The target was a bacterial putative addiction module antidote protein.

Target sequence: MKNYRTHDDYLNKALKDPKEAALYMNAAVEENDPALMLAVLAQVVRAHGISKMAKKISLSRAGVYKTLSKKGNPELKTFMGILSASGLEMSFKPSHTQHHVH

Starting binder sequence: MTKQEKMIEKIPGIIASRAEHGPKDPASEENLQKQLAFSQDLAKQTKALLAKHPKVRLLKIMVKNAEGHIKELEEDIAEVQQ

Backbone model:
């Protein structure tokens, strides 16, 4: 018996896989927009469960919703904690603004 | 605002609309058809943005996920109609 029918239920199942969550987050990062990054991260967090995430990072459920909202501005440690609890880590690559011109 | 900036502003709203609610009785054909219509509209909106911004990987992923859900719903509806 299938217990999910909404697009969110479908997506929540897919995003429990850290590889899929990383692909989704990396695609959002490419757009260089903090609000978009938070919106995609909120979808990943919903896949893990808001209550479970709140316990892992020592925030209330309301705190998790607020920090990941469009107007949210999580402290760096909070953002990193959410990533770690979601099975994700940050990596960096050179930007387009660095040139080695001779 | 540029086209790219307008597209970026629309994606969080599209993502938020996907989170609103699910049906109480997910197995009924009526509720499956309702979810199919919603997912088809989501796919349509996302595909329209992708056509205007074909290199945006996030939109490609969103379309793929919407189409996967549509296919799953179509299979569920076909099973219920037997």
């Amino acid at each position: 018996m299938k217990n999910y029918r909404t697009h969110d239920d479908y997506l929540n199942k897919a995003l429990k896989d850290p590889k899929e969550a990383a692909l989704y987050m990396n695609a959002a990062v490419e757009e260089n927009d903090p609000a978009l990054m938070l919106a995609v991260l909120a979808q990943v967090v919903r896949a893990h469960g808001i209550s479970k995430m709140a316990k892992k990072i020592s925030l209330s459920r309301a705190g998790v919703y607020k920090t990941l909202s469009k107007k949210g501005n999580p402290e760096l440690k909070t953002f990193m904690g959410i990533l770690s609890a979601s099975g994700l880590e940050m990596s960096f690559k050179p930007s387009h603004t660095q040139h080695h011109v001779h | 605002m540029t086209k790219q900036e307008k597209m970026i502003e629309k994606i969080p709203g599209i993502i938020a609309s996907r989170a609103e609610h699910g049906p109480k009785d997910p197995a009924s054909e009526e509720n499956l058809q309702k979810q199919l219509a919603f997912s088809q509209d989501l796919a349509k909106q996302t595909k329209a943005l992708l056509a205007k911004h074909p290199k945006v990987r996030l939109l490609k992923i969103m379309v793929k996920n919407a189409e996967g859900h549509i296919k799953e719903l179509e299979e569920d509806i076909a099973e219920v109609q037997q």

All structures and binding effects described here were computed rather than measured, and may be mistaken.

The first design carried G22R, at a binder loop glycine that only grazed target T6. Predicted binding was stronger, and this design became the current lead. The arginine lay against target Y4 and hydrogen-bonded to it, while binder P26 also met Y4. These gains presumably outweighed the nearby like charge of target K2.

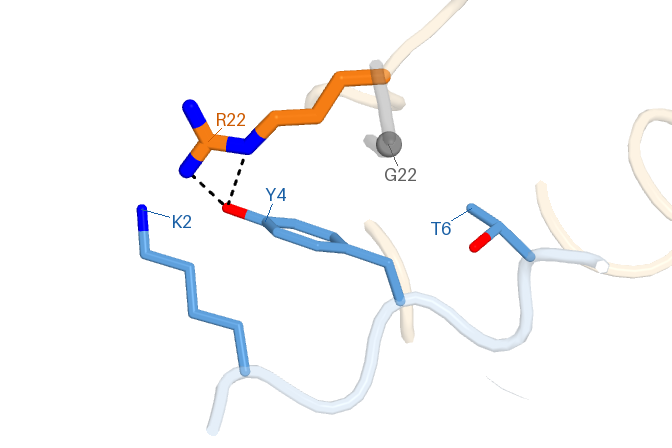
G22R beside target K2, Y4 and T6, with the old side chain in gray, the new one in orange and target residues in blue. Here and below, any dashes link polar atoms that lie close in one sampled model; the text counts only contacts that most of the models share.

P12K replaced a helix 1 proline that had no consistent target partner in the current lead. Predicted affinity was much higher, and the substitution was kept. The lysine formed a salt bridge with target D33 and rested on A35 and L36. Binder H69 gained a hydrogen bond to target H7, although binder I11 and V56 lost contacts. Charge pairing probably helped, as may the removal of a proline from a helix.

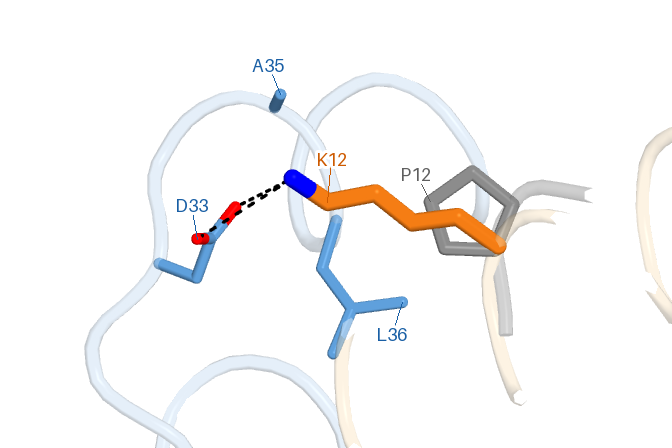
P12K with target D33, A35 and L36.

Also in helix 1, M7I changed a methionine that brushed target E31. The design scored below the current lead. Isoleucine made no lasting target contact, and the one gain, between binder P26 and target N3, did not explain the decline.

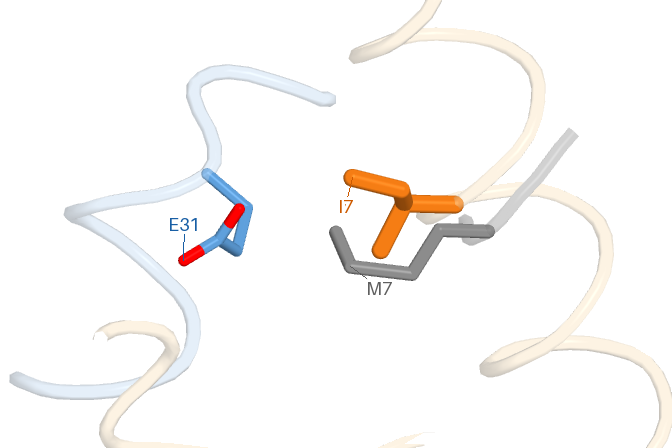
M7I near target E31.

In helix 2, L42Y altered a leucine resting against target H7. This was predicted to impair binding. Tyrosine still met H7, and salt bridges appeared elsewhere, but binder R22 no longer lay on target Y4, nor binder N65 on target L11. The larger ring may have shifted the fit of the surrounding surface.

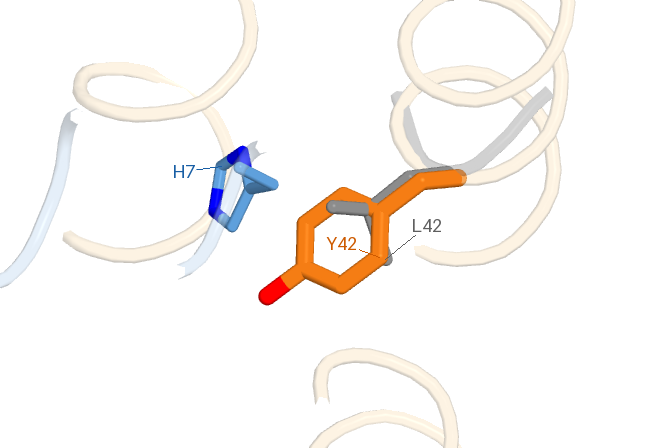
L42Y beside target H7.

P26L exchanged the loop proline that lay against target Y4, and came out behind in the prediction. The leucine made a backbone hydrogen bond to target R5, but neither it nor binder R22 retained the packing against Y4. The proline ring may have helped shape this loop.

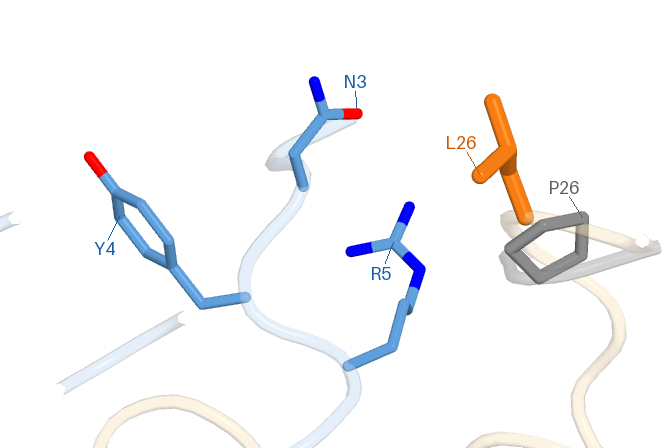
P26L with target N3, Y4 and R5.

The neighboring substitution A27L enlarged a loop alanine that had no regular contact with the target. Predicted binding was much weaker. Leucine reached target R5 while binder Q35 lost its packing there, suggesting that the added bulk displaced a more useful interaction.

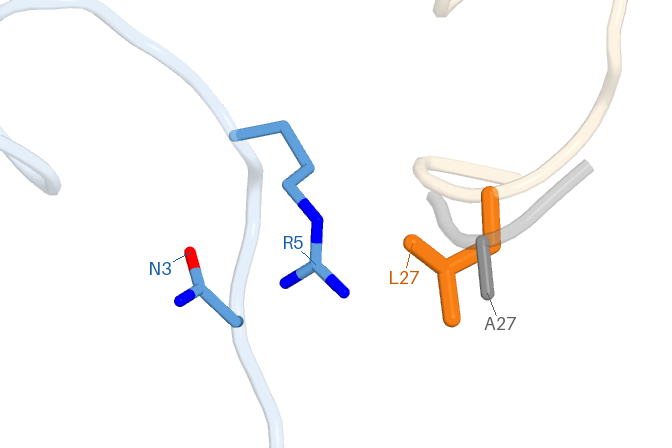
A27L near target N3 and R5.

V56Y replaced a valine in another binder loop, where it only skimmed target E31. The design scored far below the current lead. Tyrosine lay against E31, and binder R22 gained a salt bridge to target D9. These contacts did not account for the drop, though a large ring may have fitted poorly in this turn.

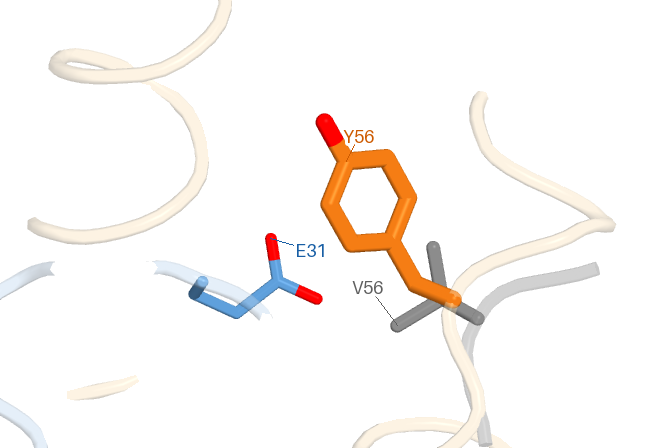
V56Y beside target E31.

D25G removed the side chain of a loop aspartate that lacked a stable target partner. It was predicted to improve binding and joined G22R and P12K in the current lead. The backbone of binder K24, G25 and P26 now hydrogen-bonded to target Y4, and binder A27 settled against it. Binder R22 and P26 gave up their packing on Y4, and binder L32 left target R5. Glycine's flexibility probably allowed the loop to present its backbone to the target.

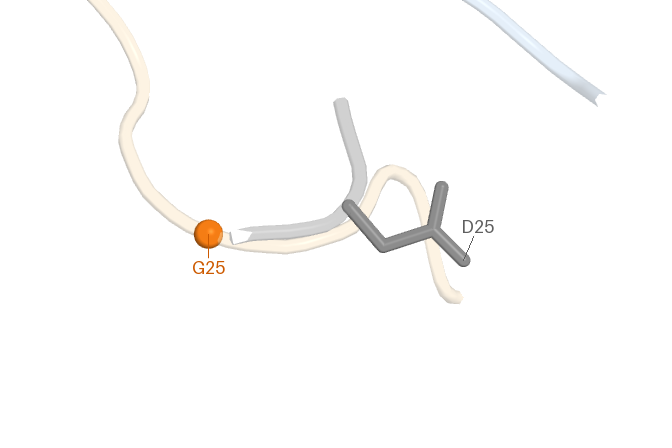
D25G, with the old binder laid onto the new pose and no target residue close enough to be drawn.

R18I changed a helix 1 arginine that leaned on target H7. Predicted affinity was about the same, and the substitution was not retained. Isoleucine contacted target H7, D8 and L11, and binder I15 and Q35 gained packing, but the loop's backbone hydrogen bonds to target Y4 disappeared. The gains and losses may have cancelled.

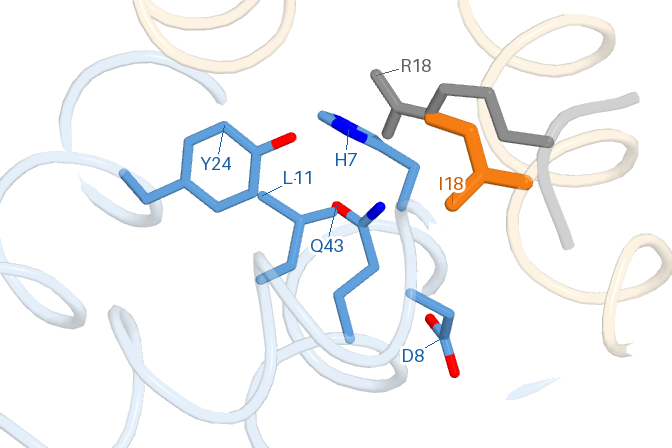
R18I among target H7, D8, L11, Y24 and Q43.

R22K altered the loop arginine, which by now formed a salt bridge with target D8. The design scored level with the current lead, which stayed in place. Lysine held no persistent target contact, so the bridge apparently contributed little in the rearranged loop.

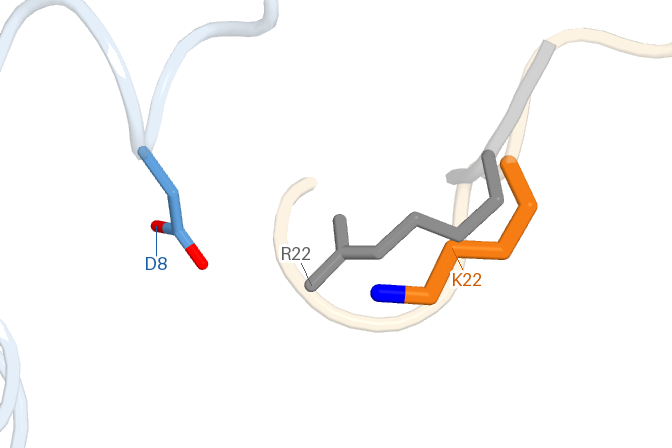
R22K near target D8.

Early in helix 1, Q4K replaced a glutamine hydrogen-bonded to target E31. Predicted binding was essentially unchanged, and glutamine was kept. Lysine lay along E31 and formed a salt bridge with it, perhaps gaining nothing because water competes strongly for exposed charges.

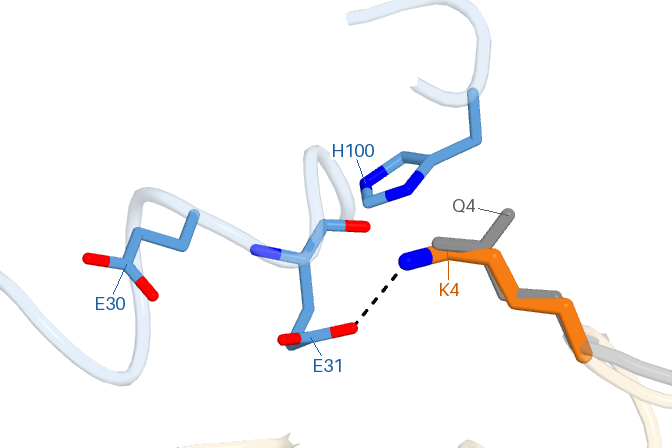
Q4K with target E30, E31 and H100.

In helix 3, L58P changed a leucine nestled among target Y24, A27, A28 and L36. The design came out far behind in the prediction, and the binder could not be placed reliably on the target. Proline probably both removed hydrophobic packing and disturbed the local backbone.

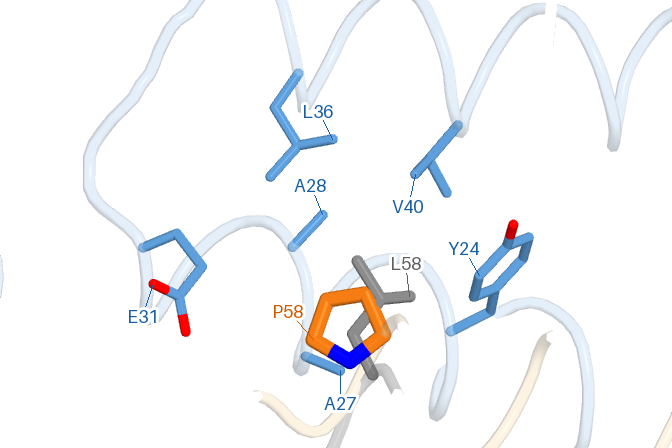
L58P with target Y24, A27, A28, E31, L36 and V40.

A66S added a hydroxyl to a helix 3 alanine at the edge of contact with target H7. It made no appreciable difference to predicted binding and was left out. Serine remained just as peripheral, consistent with either small side chain fitting here.

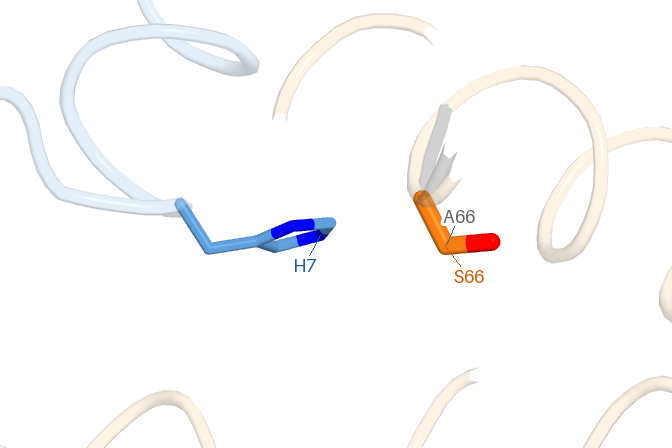
A66S near target H7.

L32A shortened a helix 2 leucine that now rested on target Y4. Predicted affinity was lower. Alanine scarcely reached Y4, and the binder loop lost its backbone hydrogen bonds to that residue, despite new contacts from binder R18 and Q35. The leucine may have held Y4 in position for the loop.

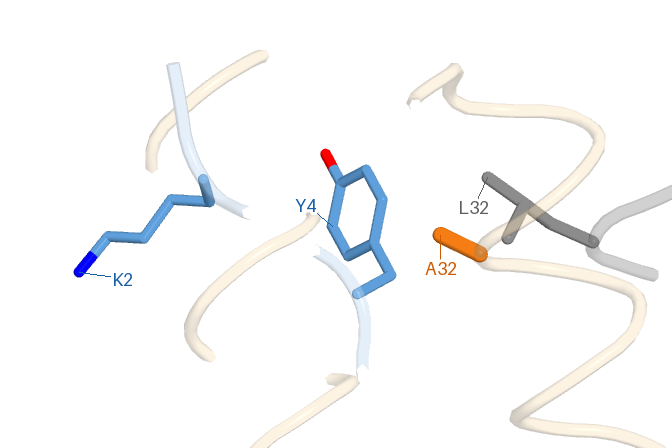
L32A with target K2 and Y4.

L58Y put an aromatic ring in place of the helix 3 leucine that contacted target Y24, A27, A28 and L36. It was predicted to impair binding severely. Tyrosine kept target A27 and A28 and reached V40, but lost Y24 and L36. Farther away, binder G25, P26 and Q35 lost hydrogen bonds. Together with L58P, this suggested that the patch was selective for leucine's size and shape.

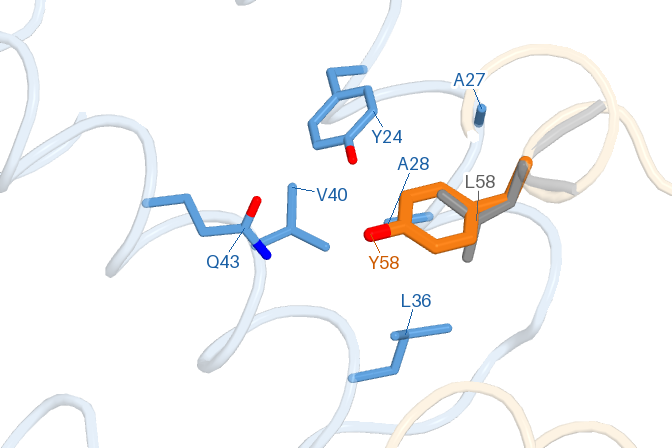
L58Y among target Y24, A27, A28, L36, V40 and Q43.

R57K exchanged the adjacent arginine, which lay against target E30 in a salt bridge. Predicted affinity held steady, and the current lead was retained. Lysine preserved both the packing and the bridge, so either positive side chain seemed adequate.

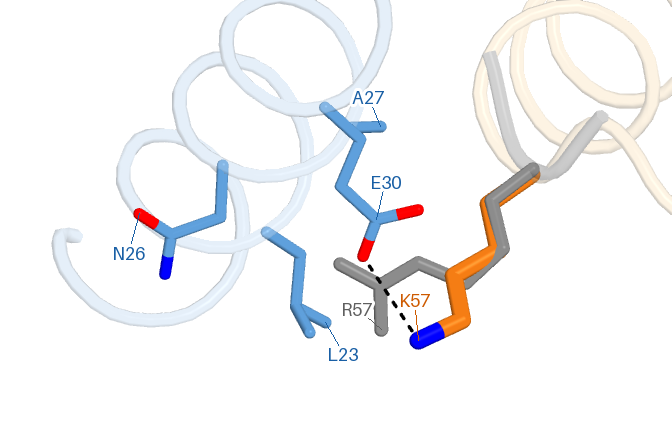
R57K with target L23, N26, A27 and E30.

M7R introduced a charge at the helix 1 methionine that lightly touched target E31. The design came out even in the prediction and was not carried forward. Arginine formed a salt bridge with E31 and binder I11 met target L36, but binder Q4 lost its hydrogen bond to E31. One partner for the glutamate had apparently replaced another.

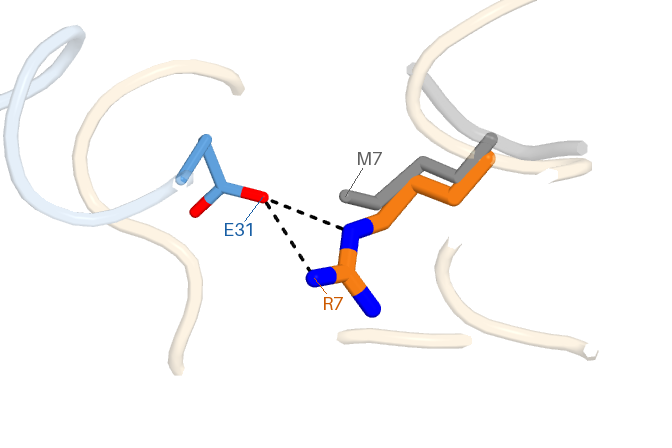
M7R beside target E31.

The best design overall was P12K+G22R+D25G, which had a confidently modelled interface and much stronger predicted binding than the starting binder.

Its sequence: MTKQEKMIEKIKGIIASRAEHRPKGPASEENLQKQLAFSQDLAKQTKALLAKHPKVRLLKIMVKNAEGHIKELEEDIAEVQQ

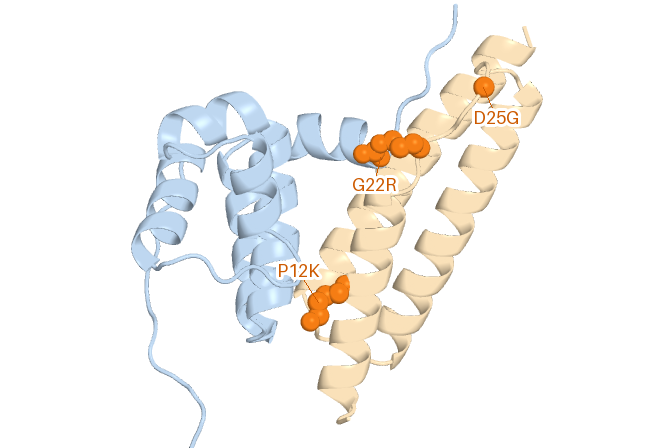
The whole P12K+G22R+D25G complex, with the target in pale blue, the binder in pale orange and side chains that differ from the start as orange spheres.

Against the target's helices, the predictions favored leucine at binder position 58, fitted to target Y24, A27, A28 and L36, and lysine at position 12, paired with target D33. The nearby acidic residues were less demanding: target E30 accepted arginine or lysine at binder position 57, and target E31 accepted glutamine or lysine at position 4.

Along the target's N-terminal segment, the predictions favored a binder loop with G25, P26 and a small residue at position 27, offering its backbone to target Y4 with support from binder L32. Arginine at position 22 helped before that loop rearranged, but lysine served equally afterward. Binder H69 hydrogen-bonded to the backbone of target R5, T6 and H7, and the acidic binder residues E72, E75, D76 and E79 met the basic target residues K2, R5 and K13, although no substitution tested these helix 3 contacts. The changes to avoid, as predicted, were tyrosine at binder positions 42, 56 or 58, proline at 58, leucine at 26 or 27, isoleucine at 7 and alanine at 32. Several of these added a contact and still lowered predicted affinity, so a new interaction had to be weighed against its effects on the rest of the interface.